The target was a response regulator receiver from Legionellaceae, possibly one domain of a larger protein. Its binding site combined a hydrophobic helix face with a neighbouring strand and loops, and the binder was a nanobody (VHH).

Target sequence: MMNELERNGRNNNSLRFLVVESSLGSRILIRSHLLELNHLVDMAWDDESVLELALMRVYDFILVDKSLNKNINCYELIERIQKNSVLNQHTPMIILTASHNEDTKAQDRATYFKKPISKKDTLQLLDFLNILKK

Starting nanobody: EVQLVESGGGLVQPGGSLRLSCAASGRTFSTYDMGWFRQAPGQEREFVALIKGSGGSADYSDSAKGRFTISRDNAKNTVYLQMNSLKPEDTGVYFCAAIRLLYVLKMYWGQGTQVTVSS

Here is the predicted structure of the unmutated complex.
């Protein structure tokens, strides 16, 4: 838990993330990269754990792995978070995939960000999110 | 829900200029932030420039600052990228993007236009 002085002393651009990722190895890497870059991060692995955290804490972004659970698609999970968490009903949500090049078959042809397993991918994601938040 | 078509790419010598255009169709162009991204061979797609739907403020990557200018014409549903002082490292496919960050980040892409900077 950071107090106000520590946040101001470290970087006023420090953000708090909730990341939903079912793979333990991926969770370790994603968390490590975000922490190394002076961000706060909570990790969740399924729909129940993400809802528990979202009920307790406000986040700047919620990052949801597209392939989280073959029985639950990420859009249904996002809707559940928005419906059940007053704290995060307006929190921007980012869908993560294994590759930027994956075209969606959805009506809107939307694409998604590459999962930040590497430091390079993490920096690219953060740079883009910081620009969008301005 | 929005369709994007880029144009204006081509072959240009180092130091030259190009102006890219991106025509948008579909609903409510003015509600989207509009951006340009590029992809060099063998590389991941990277951010170049973004212009906000509200207020029209612009932001640039470090490599684009001072050389590139993004602009938009909401009456024509068009976004532009003026590229000056082009360098060989600017070579790549340039993609227009329509971006909406409300609850879920949604990005819609054009098909891209090739820019080649070579002597």
């Amino acid at each position: 838990m950071m107090n106000e002085l520590e946040r101001n002393g470290r970087n006023n651009n420090s953000l708090r993330f909730l990341v939903v990722e079912s793979s333990l190895g991926s969770r370790i890497l994603i968390r490590s990269h975000l922490l190394e870059l002076n961000h706060l991060v909570d990790m969740a692995w399924d729909d129940e754990s993400v809802l528990e955290l979202a009920l307790m804490r406000v986040y700047d972004f919620i990052l949801v792995d597209k392939s989280l659970n073959k029985n639950i698609n990420c859009y249904e999970l996002i809707e559940r978070i928005q419906k059940n968490s007053v704290l995060n009903q307006h929190t921007p949500m980012i869908i993560l995939t294994a590759s930027h090049n994956e075209d969606t078959k959805a009506q809107d042809r939307a694409t998604y960000f590459k999962k930040p397993i590497s430091k390079k991918d993490t920096l690219q994601l953060l740079d883009f999110l910081n620009i969008l938040k301005k | 829900e929005v369709q994007l078509v880029e144009s204006g790419g081509g072959l240009v010598q180092p130091g030259g200029s190009l102006r890219l255009s991106c025509a948008a169709s579909g609903r409510t162009f003015s509600t989207y932030d509009m951006g340009w991204f590029r992809q060099a061979p063998g590389q991941e797609r990277e951010f170049v420039a973004l212009i906000k739907g509200s207020g029209g403020s612009a932001d640039y990557s470090d490599s684009a600052k001072g050389r590139f200018t993004i602009s938009r014409d909401n009456a024509k549903n068009t976004v532009y990228l003026q590229m000056n002082s082009l360098k060989p490292e600017d070579t790549g496919v340039y993609f227009c993007a329509a971006i909406r960050l409300l609850y879920v980040l949604k990005m819609y892409w054009g098909q891209g236009t090739q820019v080649t900077v070579s002597s």

Numbering runs sequentially along each chain, without an antibody scheme. The nanobody's CDR3 paired backbone to backbone with target M93 and T111, while its framework residues F37 and F47 rested on target F128 and I131. Every structure and binding outcome here is a prediction, with no measurement behind it. Each mutant was built on, and compared with, the baseline: the best design up to that point.

## Mutant 1: K52L/D59F

In CDR2, K52 hydrogen-bonded to the backbone of target L132, while D59 touched target I131 and formed a salt bridge with K134. Binding-wise, K52L/D59F was predicted to be severely impaired. No reliable pose emerged. Leucine cannot donate lysine's side-chain hydrogen bond, a possible cause, though the bulky phenylalanine may also have contributed.

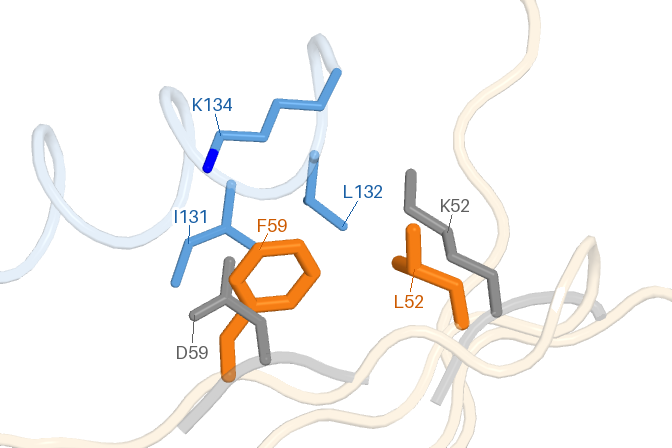
D59F and K52L beside target I131, L132 and K134, with old side chains gray, new ones orange and target residues blue. Dashes in these pictures mark polar contacts in a single prediction; the text counts only contacts that most of the models share.

## Mutant 2: K52D/L101I

These replacements reversed the charge of K52 and reshaped CDR3's L101, which lay against target P92 and L132. The mutant's predicted affinity decreased sharply, and its placement was uncertain. Aspartate would be a poor partner for backbone carbonyls, and isoleucine's branching might have altered the fit.

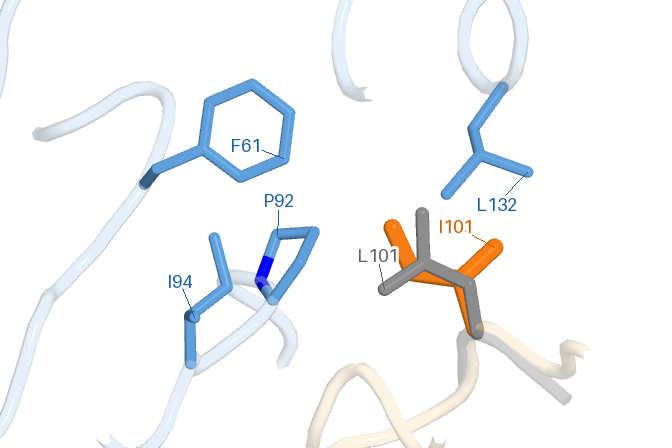
L101I near target F61, P92, I94 and L132.

## Mutant 3: Y103M/M107E

Both positions lay in CDR3. Y103 contacted target Q82, Q89 and H90 and paired with the M93 backbone; M107 paired with target T111 and rested on F113 and F128. Carrying Y103M/M107E, the modelled complex appeared far less stable than the baseline, with no dependable pose. Placing glutamate's charge against aromatic rings was a plausible cost.

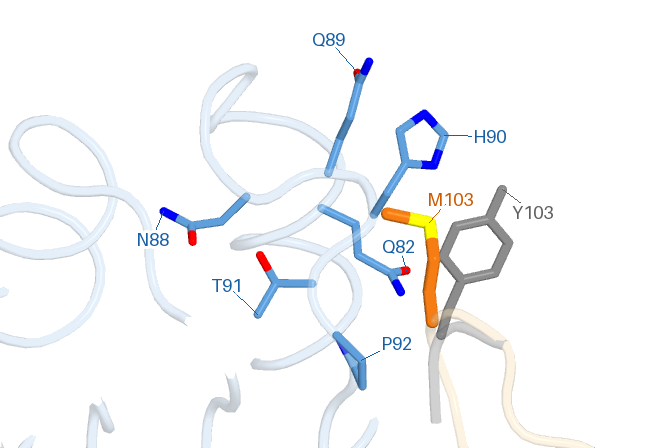
Y103M, laid onto the earlier design's pose, near target Q82, Q89, H90 and P92.

## Mutant 4: Y103L/Y108R

Leucine replaced the ring beside target Q82, Q89 and H90, and arginine replaced CDR3's Y108, which had no steady target contact. The prediction for Y103L/Y108R was a probable impairment. The binding geometry was unresolved, so contacts could not explain the loss.

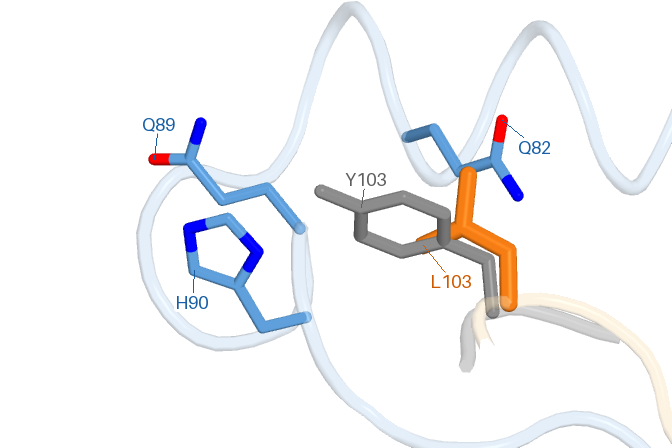
Y103L beside target Q82, Q89 and H90.

## Mutant 5: L101Y/Y108W

Larger aromatics replaced L101, which touched target P92 and L132, and the non-contacting Y108. In predicted binding, this mutant was greatly impaired. It found no convincing pose. Tyrosine may have fitted poorly in leucine's space, although tryptophan's effect could not be separated.

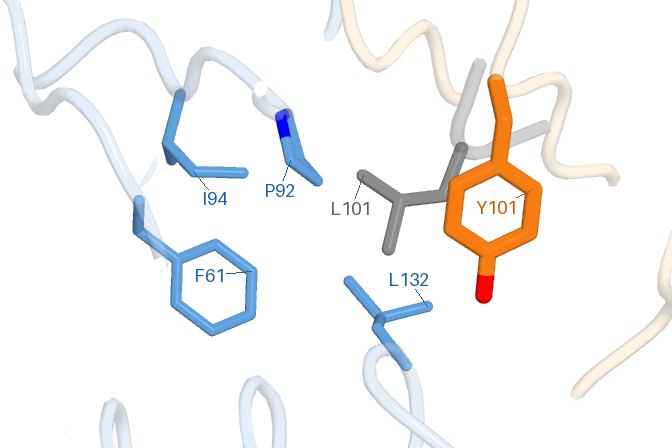
L101Y near target F61, P92, I94 and L132.

## Mutant 6: L102K/Y103L

Leucine again replaced Y103 at the target's Q82–H90 patch, now alongside lysine at CDR3's L102, which made no lasting contact. Predicted affinity was roughly maintained, and the baseline stayed.

K102 grazed target H90, and L103 kept the backbone bond to M93. Binder L105 gained contact with target L132, while M107 and W109 lost their hold on target T111. The tyrosine ring therefore seemed dispensable here, suggesting that mutant 4 suffered from Y108R or lacked compensation from K102.

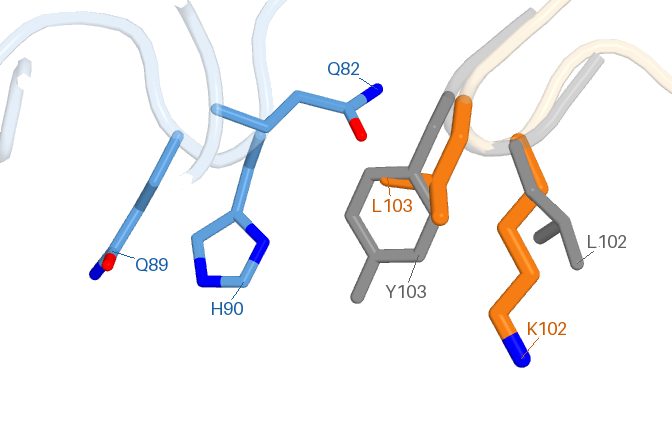
Y103L and L102K beside target Q82, Q89 and H90.

## Mutant 7: D59I/V104T

D59 had contacted target I131 and K134, and CDR3's V104 had nestled against target I78 and I95. With D59I/V104T, the computed complex looked much less stable than the baseline and had no trustworthy pose. Threonine resembles valine in shape but brings a hydroxyl, which probably suited those hydrocarbon neighbours poorly. D59I's share was unknown.

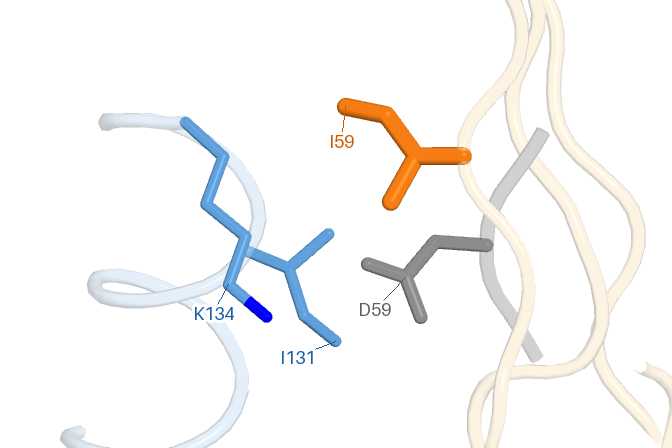
D59I beside target I131 and K134.

## Mutant 8: K52V/Y108K

Valine replaced the lysine that reached the target's L132 backbone, and lysine replaced Y108, which lacked a steady partner. The models indicated a probable large impairment. The nanobody could not be placed reliably, consistent again with a need for K52's hydrogen bond, though Y108K may have mattered too.

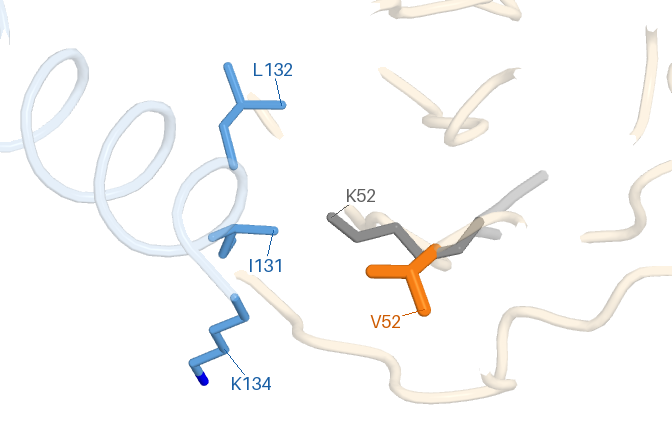
K52V near target I131, L132 and K134.

## Mutant 9: Y103K/M107Y

Y103, beside target Q82, Q89 and H90, became lysine, and M107, against target F113 and F128, became tyrosine. Binding was predicted to be badly impaired. No clear pose formed. A rigid, polar-tipped ring may have fitted less well than flexible, nonpolar methionine, but either replacement could have been responsible.

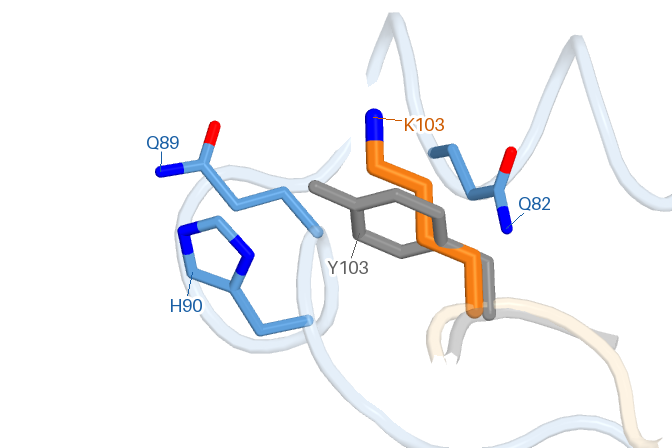
Y103K beside target Q82, Q89 and H90.

## Mutant 10: L102R/Y103G

Arginine replaced the non-contacting L102, while glycine removed the side chain that had rested on target Q82, Q89 and H90. Predicted affinity increased, and L102R/Y103G became the baseline.

G103 retained the backbone bond to target M93, and R102 had no steady partner. Binder I99 gained contact with target L132, while W109 left target T111. Glycine may have let the loop settle more comfortably, or arginine may have suited an exposed position; neither was tested alone.

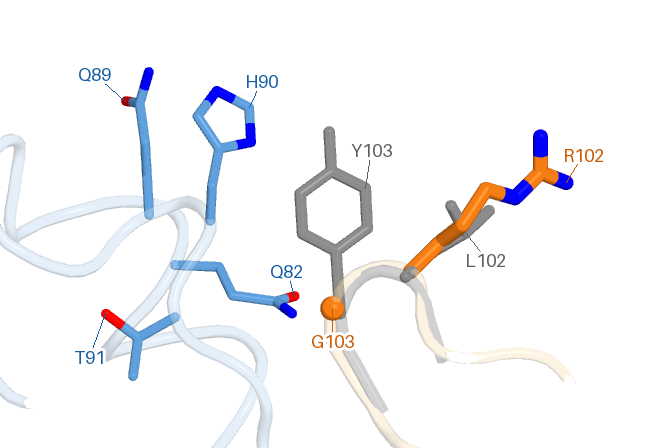
Y103G and L102R near target Q82, Q89, H90 and T91.

## Mutant 11: G103Y/L105Y

Tyrosines replaced G103 and L105, which both paired with the target's M93 backbone. L105 also touched target I94, F113 and L132. The modelled complex appeared far less stable than the new baseline, without a credible pose. Since the starting nanobody had accommodated Y103, crowding by Y105 seemed the likelier cause.

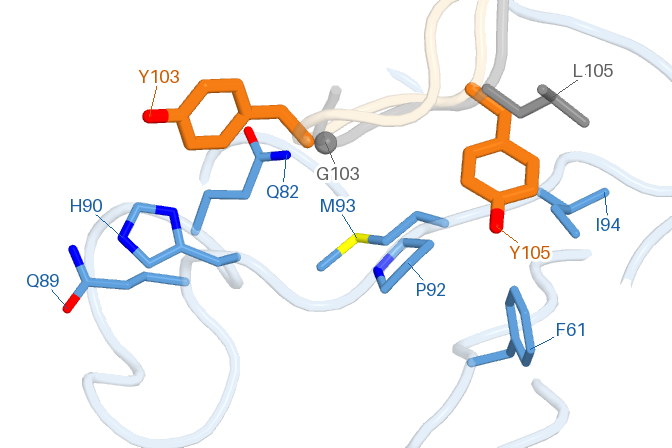
L105Y and G103Y near target F61, Q82, H90, M93 and I94.

## Mutant 12: G103I/Y108H

G103 met target M93 through its backbone, and Y108 only brushed target R109 in this baseline. G103I/Y108H was computed as a probable major impairment. Its pose was indeterminate. Isoleucine may have restricted the loop, though histidine's contribution remained open.

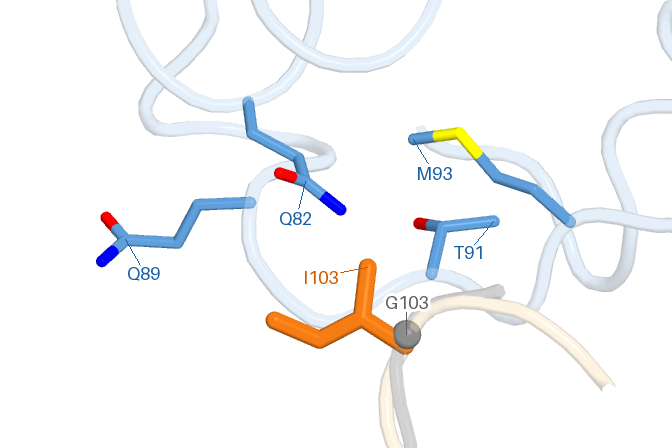
G103I near target Q82, Q89, T91 and M93.

## Mutant 13: D59T/I99M

D59 touched target I131 and formed a salt bridge with K134, while CDR3's I99 lay on target L132. Binding-wise, the prediction was a heavy loss.

The pose shifted. T59 kept I131 but lost the salt bridge, and M99 rested on target F128 instead of L132. Framework E44 came close to target D121, so repulsion between like charges may have added to the cost.

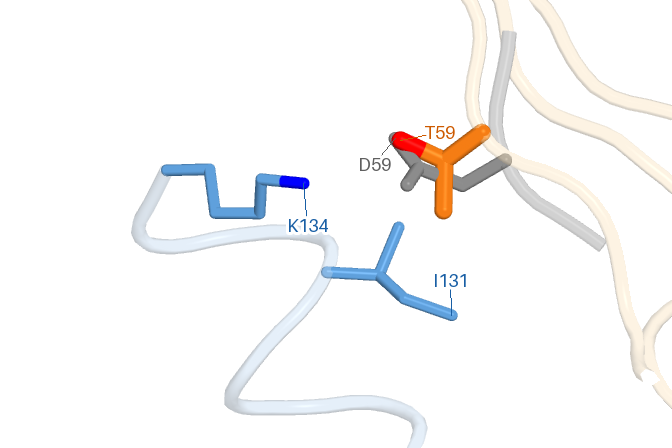
D59T beside target I131 and K134.

## Mutant 14: K52S/L101D

K52 hydrogen-bonded to the backbone of target L132 and K134 in this baseline, and L101 contacted target P92 and L132. Predicted affinity fell steeply with K52S/L101D, and no pose could be trusted. Serine was probably too short to stand in for lysine, and aspartate put a charge on a hydrophobic patch.

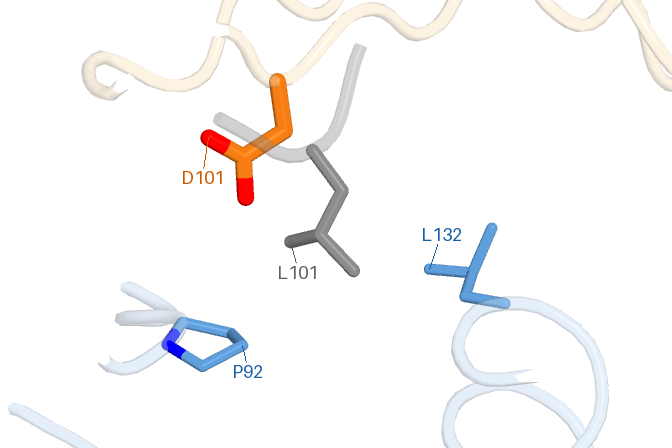
L101D, laid onto the earlier design's pose, beside target P92 and L132.

## Mutant 15: D33Y/G103S

CDR1's D33 had no steady target contact, and G103 bonded to the target's M93 backbone. Carrying D33Y/G103S, the computed complex appeared much less stable than the baseline. Its geometry was uncertain, and the earlier contacts offered no clear explanation.

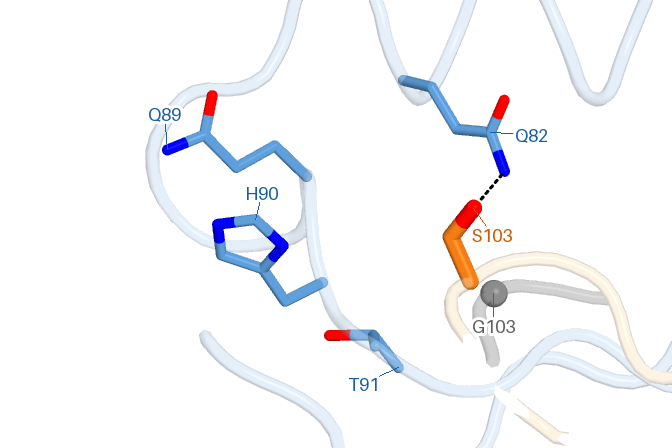
G103S near target Q82, Q89, H90 and T91.

## Mutant 16: D59V/V104I

Valine replaced D59, the partner of target I131 and K134, and isoleucine enlarged V104, which sat against target I78 and I95. The prediction was a probable improvement, and both replacements were kept.

I104 retained those contacts and also reached target Y75, while V59 leaned on K134 without a salt bridge. Framework E44 gained a salt bridge with target K120 and a hydrogen bond to Q124, and M107 paired with the target's A110 backbone. Fuller hydrophobic packing at 104 plausibly helped, although its effect was not isolated. Losing the salt bridge at 59 therefore seemed insufficient to explain the earlier setbacks there.

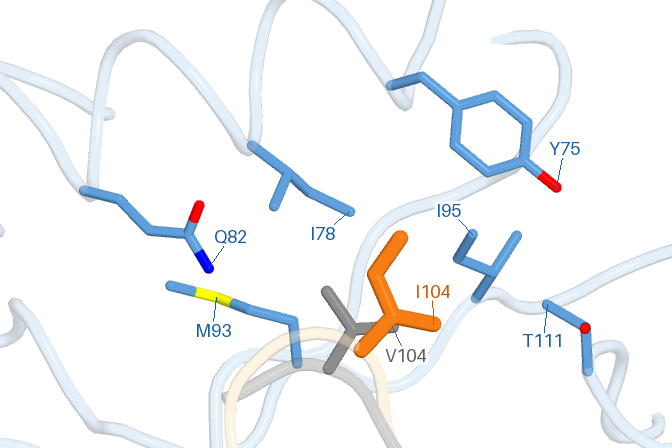
V104I among target Y75, I78, M93 and I95.

## The final design and its site

The best design overall was mutant 16, carrying D59V/L102R/Y103G/V104I. It was predicted to bind far better than the starting nanobody, with moderate confidence in the interface. In its final model, R102 also hydrogen-bonded to target H90, and Y108 touched target A110.

Final nanobody: EVQLVESGGGLVQPGGSLRLSCAASGRTFSTYDMGWFRQAPGQEREFVALIKGSGGSAVYSDSAKGRFTISRDNAKNTVYLQMNSLKPEDTGVYFCAAIRLRGILKMYWGQGTQVTVSS

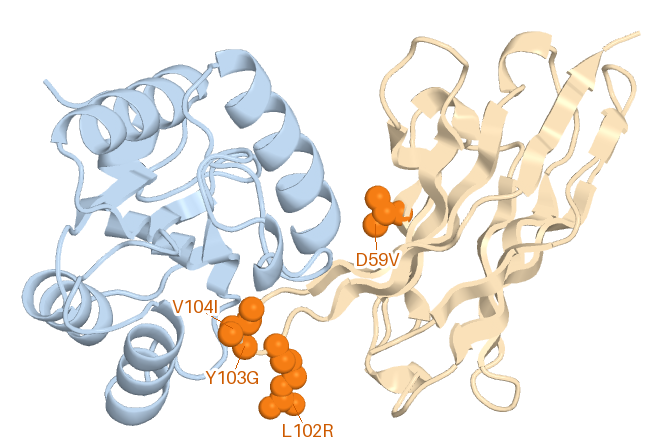
The final complex, with the target pale blue, the nanobody pale orange and side chains differing from the start as orange spheres.

The predictions favored a CDR3 that paired with the target's M93 backbone through positions 103 and 105, with aliphatic side chains anchoring it: I104 against target Y75, I78 and I95, and L105 against I94 and F113. Position 103 needed no large side chain, and glycine there worked well beside R102. Binder F37, F47, L50, I99, L101 and M107 covered the hydrophobic face formed by target F128, I131 and L132. At the edges, the favored design had K52 donating hydrogen bonds to the target backbone, V59 against target K134, and acidic E44 facing target K120 and Q124.

The predictions argued against replacing K52 or Y108, putting polar or charged groups at 101, 104 or 107, and forcing aromatic rings into 101, 105 or 107. Because replacements always came in pairs, these preferences remained inferences about the individual positions.